Mutating a nanobody against a Sinorhizobium DUF1476 domain-containing protein

The target was a DUF1476 domain-containing protein from Sinorhizobium, possibly a single domain of it: MELTEREKALEERYILDFERSLRVRERRDSLFAGWAARALDRADATAYADEIADAGRAEAGDDDVLRKVLRDFESAGIPATREQLQEKMRALLFVAAEQLDAESTEARR

The starting nanobody, numbered sequentially along its chain, was: QVKLQQSGGGLVQPGGSLRLSCAASESIASIDTSGWYRQAPGNQRELVATITFGGKLNYADSVKGRFTISRDNAKNTVYLQMNNLEPGDTAVYYCNLRERFTEYNVLDYWGQGTQVTVSS

Every structure and binding outcome below came from computation, and none was measured in an experiment.

The first mutant carried L107F, at a nanobody CDR3 leucine with no steady target contact. Binding with L107F was predicted to worsen, so the starting design remained the parent for the next mutant. The complex could not be modelled confidently, and the contacts offered no explanation.

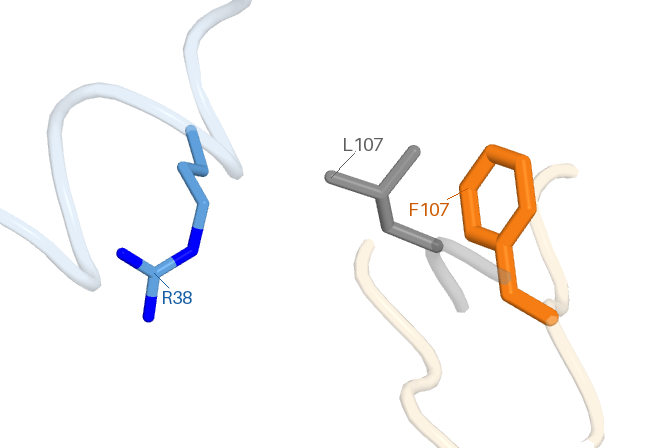
L107F is shown with target R38, with the old side chain gray, the new one orange and the target blue. The close-ups each come from a single predicted structure, whose polar contacts are dashed; the text goes by what most predictions agree on, which may be fewer bonds.

The next mutant combined A29D in CDR1 with E99R, R100Y and F101M in CDR3. A29 had touched target L31, E99 had formed a salt bridge with target R38, the R100 backbone had hydrogen-bonded to target W35, and F101 had rested against target W35, R38 and A39. This variant was expected to bind worse and was dropped. Its placement was uncertain. An arginine facing target R38 may have been repelled, but the four mutations could not be judged separately.

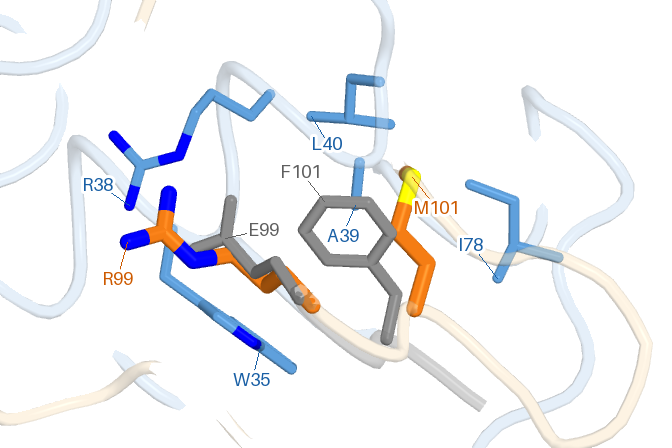
F101M and E99R are overlaid on the parent's pose, with target W35, R38, A39, L40 and I78.

L57T and N105W changed a CDR2 leucine without steady contacts and a CDR3 asparagine that grazed target I78. The pair pushed predicted binding downward, and the parent stayed. No reliable structure emerged to show why.

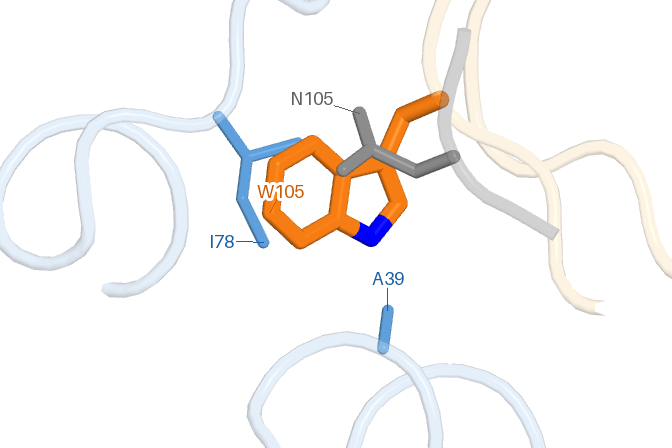
N105W is shown with target A39 and I78.

L57T was then paired with T102A, at a CDR3 threonine that only brushed target I78 and P79. The combination was a large predicted gain for binding and became the parent. T57 made no steady contact, while A102 settled against target loop residues P79 and A80. Nanobody D32 gained a salt bridge to target K88, and N105 closed onto target I78, although A29 left target L31, and S30 and E99 lost their packing with target W35. The smaller alanine plausibly let CDR3 sit closer to the loop, though this comparison did not separate the two mutations.

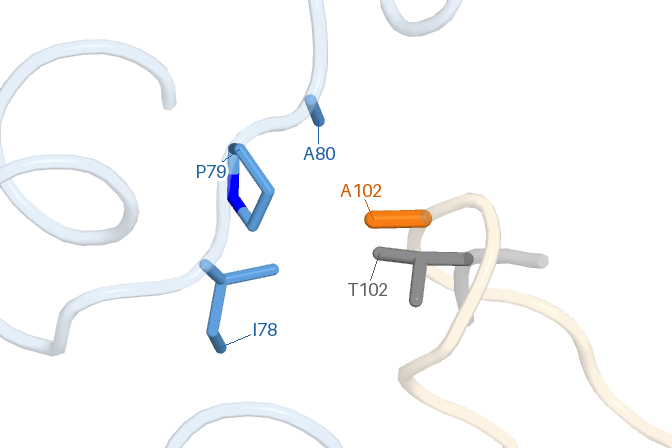
T102A is shown with target I78, P79 and A80.

F53D and F101W replaced two phenylalanines. F53, in CDR2, had lain against target A91 and V95, and F101 against target W35, R38 and A39. The prediction was sharply reduced binding, and neither mutation was kept. The nanobody shifted, with D53 out of contact and W101 meeting target W35, F73, I78 and A80. New hydrogen bonds formed, but the salt bridges to target K88 and R38 disappeared. A charge probably suited the nonpolar helix surface poorly, and the larger ring may have displaced CDR3.

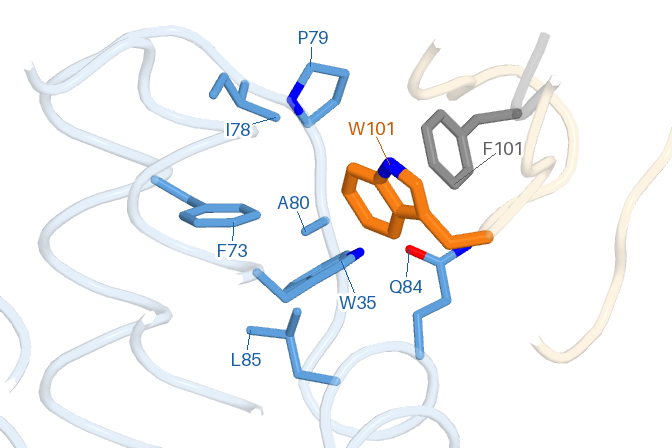
F101W is shown with the parent overlaid on the new pose, beside target W35, F73, I78, P79, A80, Q84 and L85.

E99D and F101Y shortened the acid paired with target R38 and added a hydroxyl to the ring beside target W35. Per the model, they probably lowered affinity greatly, so the parent stood. No dependable pose was found. Aspartate may have lacked the reach of glutamate, but it was not tested alone.

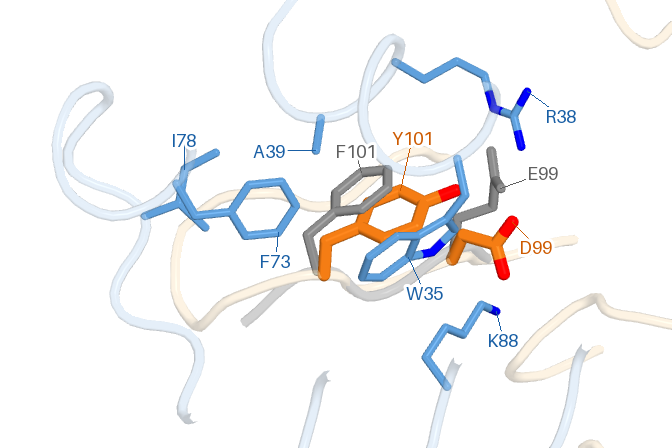
F101Y and E99D are overlaid on the parent's pose, with target W35, R38, A39, F73, I78 and K88.

N105W came next by itself, at an asparagine that now rested on target I78. Predicted binding with N105W improved, and this mutant became the parent. The broad ring spanned target G77, I78 and P79, probably burying more of the loop. This design differed from the earlier, unfavorable L57T and N105W mutant only by T102A, which suggested that alanine helped seat CDR3 where tryptophan could be useful.

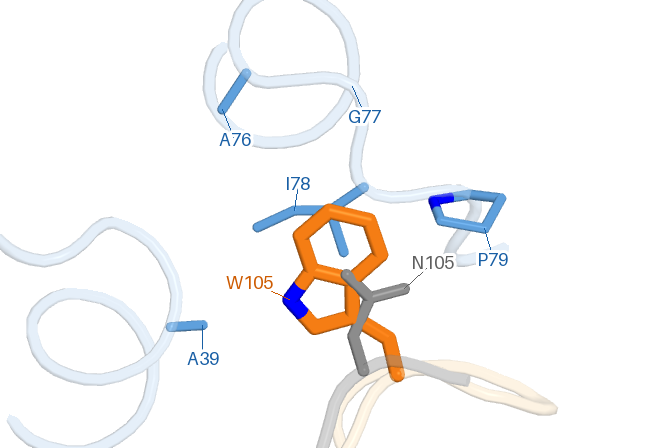
N105W is shown with target A39, A76, G77, I78 and P79.

G54A added a methyl group at a CDR2 position with no lasting target contact. The variant was expected to bind about equally and was not adopted. A54 also stayed clear of the target, which probably explained the indifference.

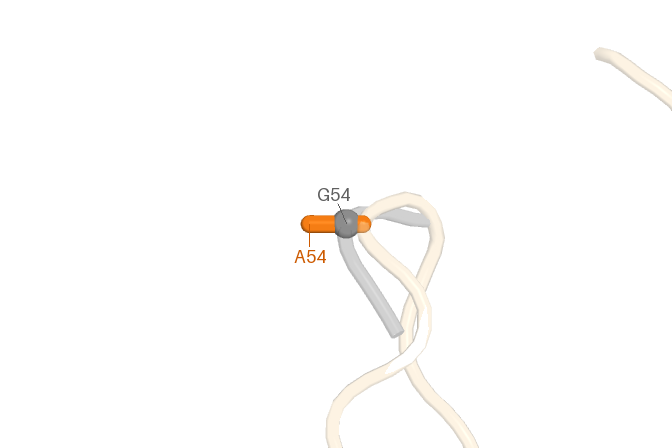
G54A is shown with no target residue close enough to draw.

F101I, A102F, E103T and W105F changed CDR3 together. In the parent, F101 touched target W35, R38, A39 and F73, A102 and W105 covered the target loop from G77 to A80, and E103 grazed target Q84. The set pushed modelled binding steeply downward and was discarded. In a shifted pose, I101 kept only target W35 and A39, F102 reached target W35, F73, I78, A80 and Q84, and F105 met target A39 and I78. Nanobody S30 and D32 lost their bonds to target K88. Bulk at position 102 may have bought local contacts at the expense of the wider fit, though no mutation was isolated.

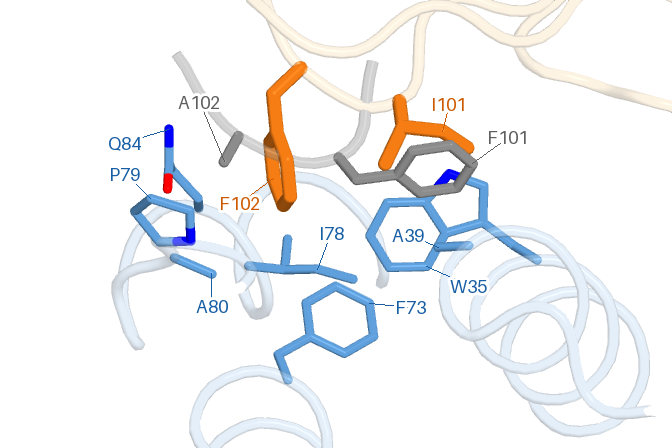
A102F and F101I are shown with target W35, A39, F73, I78, P79, A80 and Q84.

Another mutant joined F53I and G54A in CDR2 with Y104D and V106I in CDR3. Of the old residues, only F53 had steady contacts, with target A91 and V95. The set was a predicted gain for binding, and all four mutations passed into the parent. I53 kept the same partners, the other three stayed out of contact, and nanobody S30 gained a hydrogen bond to target R38. Isoleucine may have fitted the nonpolar patch better, but the contacts did not reveal which mutation mattered.

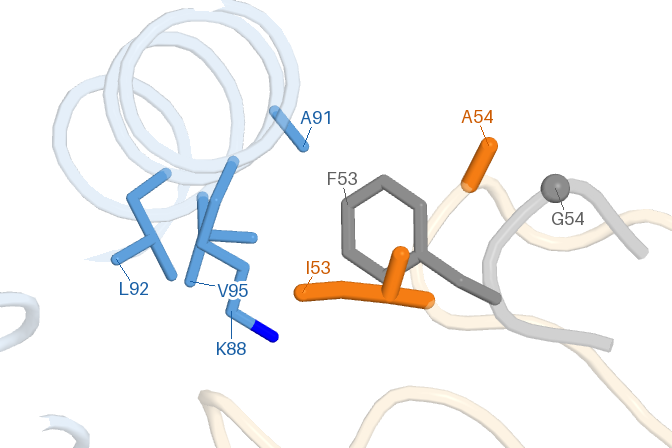
F53I and G54A are shown with target K88, A91, L92 and V95.

F101N put a small amide in place of the ring lying among target W35, R38, A39 and F73. The computed verdict was greatly reduced binding, and phenylalanine stayed. The mutant could not be placed with confidence. Polar asparagine probably could not fill this largely hydrophobic site.

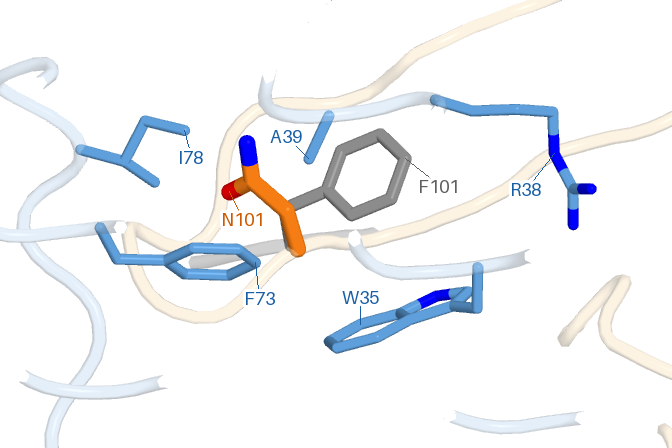
F101N is overlaid on the parent's pose, with target W35, R38, A39, F73 and I78.

D32S and E103P replaced the CDR1 acid paired with target K88 and the CDR3 acid that skimmed target Q84. According to the model, they probably lowered affinity, and the parent was retained. P103 packed against target Q84, but S32 hardly reached target K88. The missing salt bridge was a likely cause, although proline could also have strained CDR3.

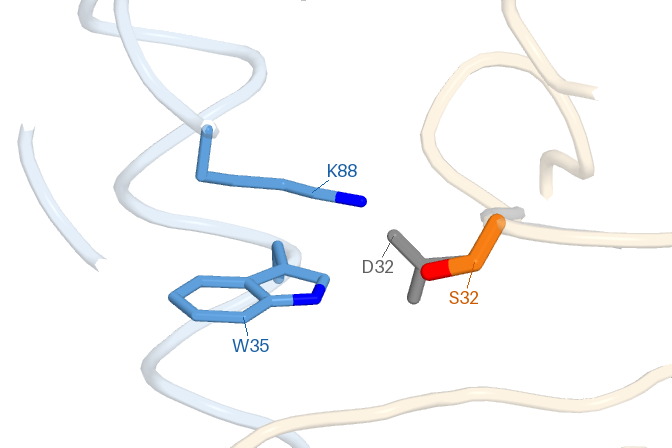
D32S is shown with target W35 and K88.

A102P altered the alanine seated against target P79 and A80. Binding with A102P was predicted to worsen greatly, so alanine remained. No trustworthy pose emerged. Proline restricts the backbone and adds bulk, either of which could have spoiled the close approach to the target loop.

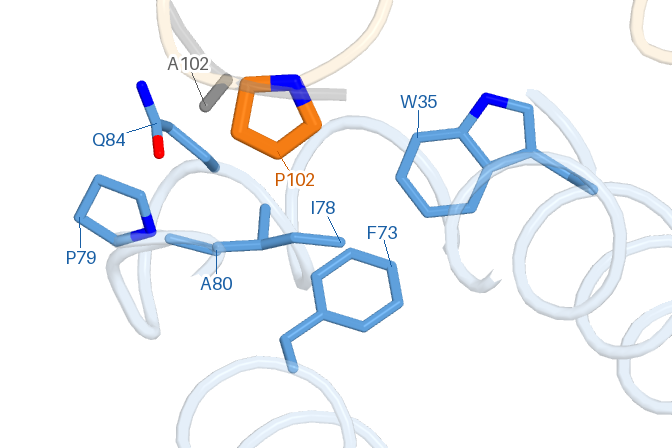
A102P is shown with target W35, F73, I78, P79, A80 and Q84.

S30A was combined with F101Y. In CDR1, S30 had touched target W35 and hydrogen-bonded to target R38 and, through its backbone, to target K88, while F101 occupied its site beside target W35. The variant was predicted to bind about equally and was not carried forward. A30 kept only the backbone bond. Y101 lay against target W35, A39 and F73 and hydrogen-bonded to the W35 backbone. Nanobody E26 gained a salt bridge to target R38, and E99 traded packing against that arginine for a hydrogen bond to target W35. The small gains and losses may have balanced.

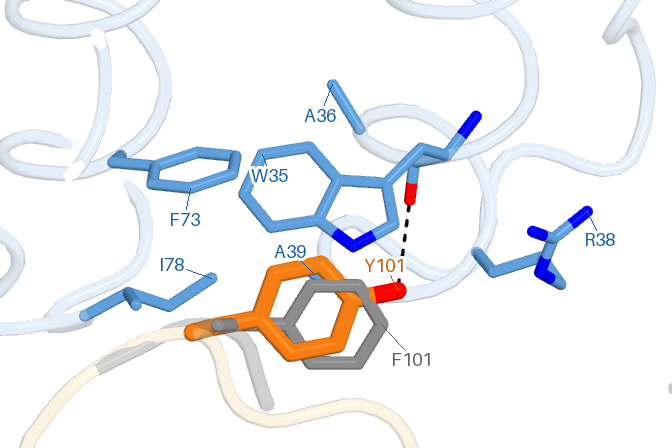
F101Y is shown with target W35, A36, R38, A39, F73 and I78.

E26W and D32W replaced two CDR1 acids, the first in faint contact with target R38 and the second bridged to target K88. They pushed predicted binding far downward and were dropped. The pose was unresolved, but tryptophan could not have kept the salt bridge, and two large rings may have crowded the interface.

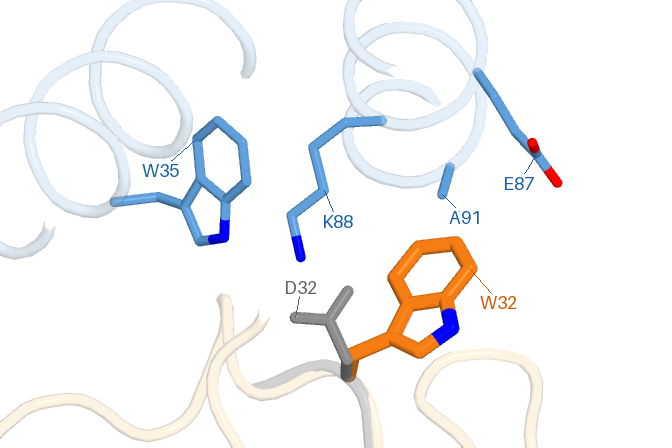
D32W is overlaid on the parent's pose, with target W35, E87, K88 and A91.

F101Y was then made alone, at the ring touching target W35, R38, A39 and F73. It was binding-neutral in the prediction, and the parent stayed. Tyrosine again packed in the site and bonded to the backbone of target W35, but nanobody I53 lost target A91 and A102 lost target A80, perhaps offsetting the new bond. This result suggested that S30A had mattered little, and that E99D had been the main liability in its earlier pairing with F101Y.

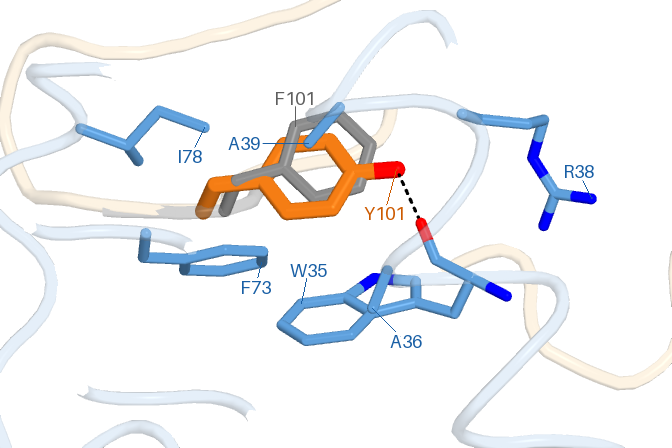
F101Y is shown with target W35, A36, R38, A39, F73 and I78.

E99Q swapped the glutamate that lay against target R38 and formed a salt bridge with it for a neutral amide. The prediction was much weaker binding, and glutamate was kept. No convincing pose was obtained. Because glutamine is nearly the same size, the lost charge was the likely reason.

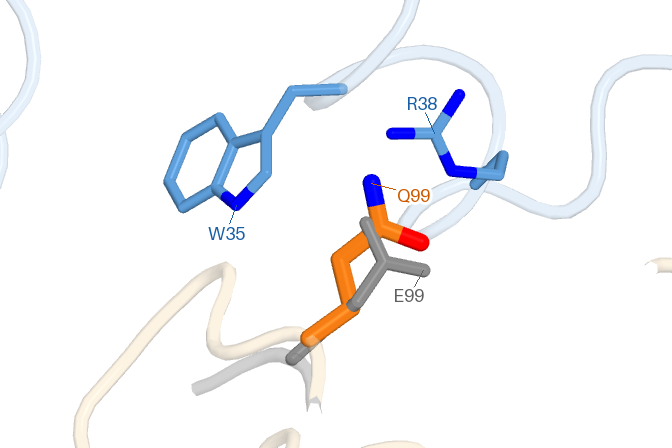
E99Q is overlaid on the parent's pose, with target W35 and R38.

The best design carried F53I, G54A, L57T, T102A, Y104D, N105W and V106I. Its interface was modelled confidently, and it was predicted to bind far better than the starting nanobody.

Its sequence was: QVKLQQSGGGLVQPGGSLRLSCAASESIASIDTSGWYRQAPGNQRELVATITIAGKTNYADSVKGRFTISRDNAKNTVYLQMNNLEPGDTAVYYCNLRERFAEDWILDYWGQGTQVTVSS

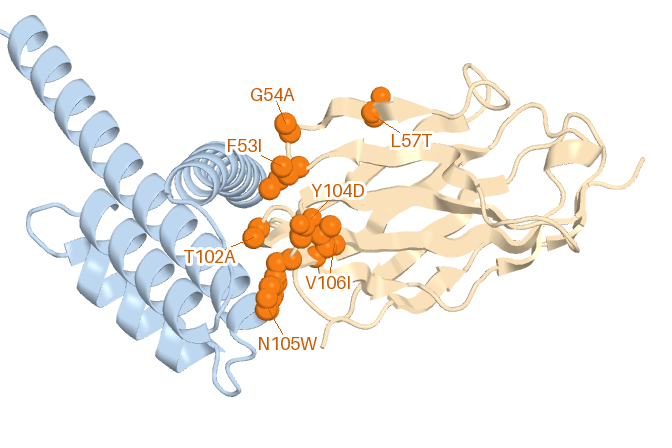
The whole final complex is shown with the target pale blue, the nanobody pale orange and the side chains that differ from the start as orange spheres.

The predictions favored a binder with a hydrophobic CDR3 contact supported by two acids. Nanobody position 101 suited phenylalanine or tyrosine against target W35, A39 and F73. Position 102 did best with a small alanine against target P79 and A80, and in that setting position 105 benefited from tryptophan across target G77, I78 and P79. The preferred acids were E99, facing target R38, and D32, facing target K88. A nonpolar residue at position 53 matched target A91 and V95, although the evidence for positions 32 and 53 came only from combined mutations.

The clearest things to avoid, by these predictions, were a small polar residue at nanobody position 101, proline at 102 and loss of the charge at 99. Mutants with a shorter acid at 99, tryptophan at 101, a bulky ring at 102, a charge at 53 or no acid at 32 were also disfavored, though each carried other changes that may have shared the blame.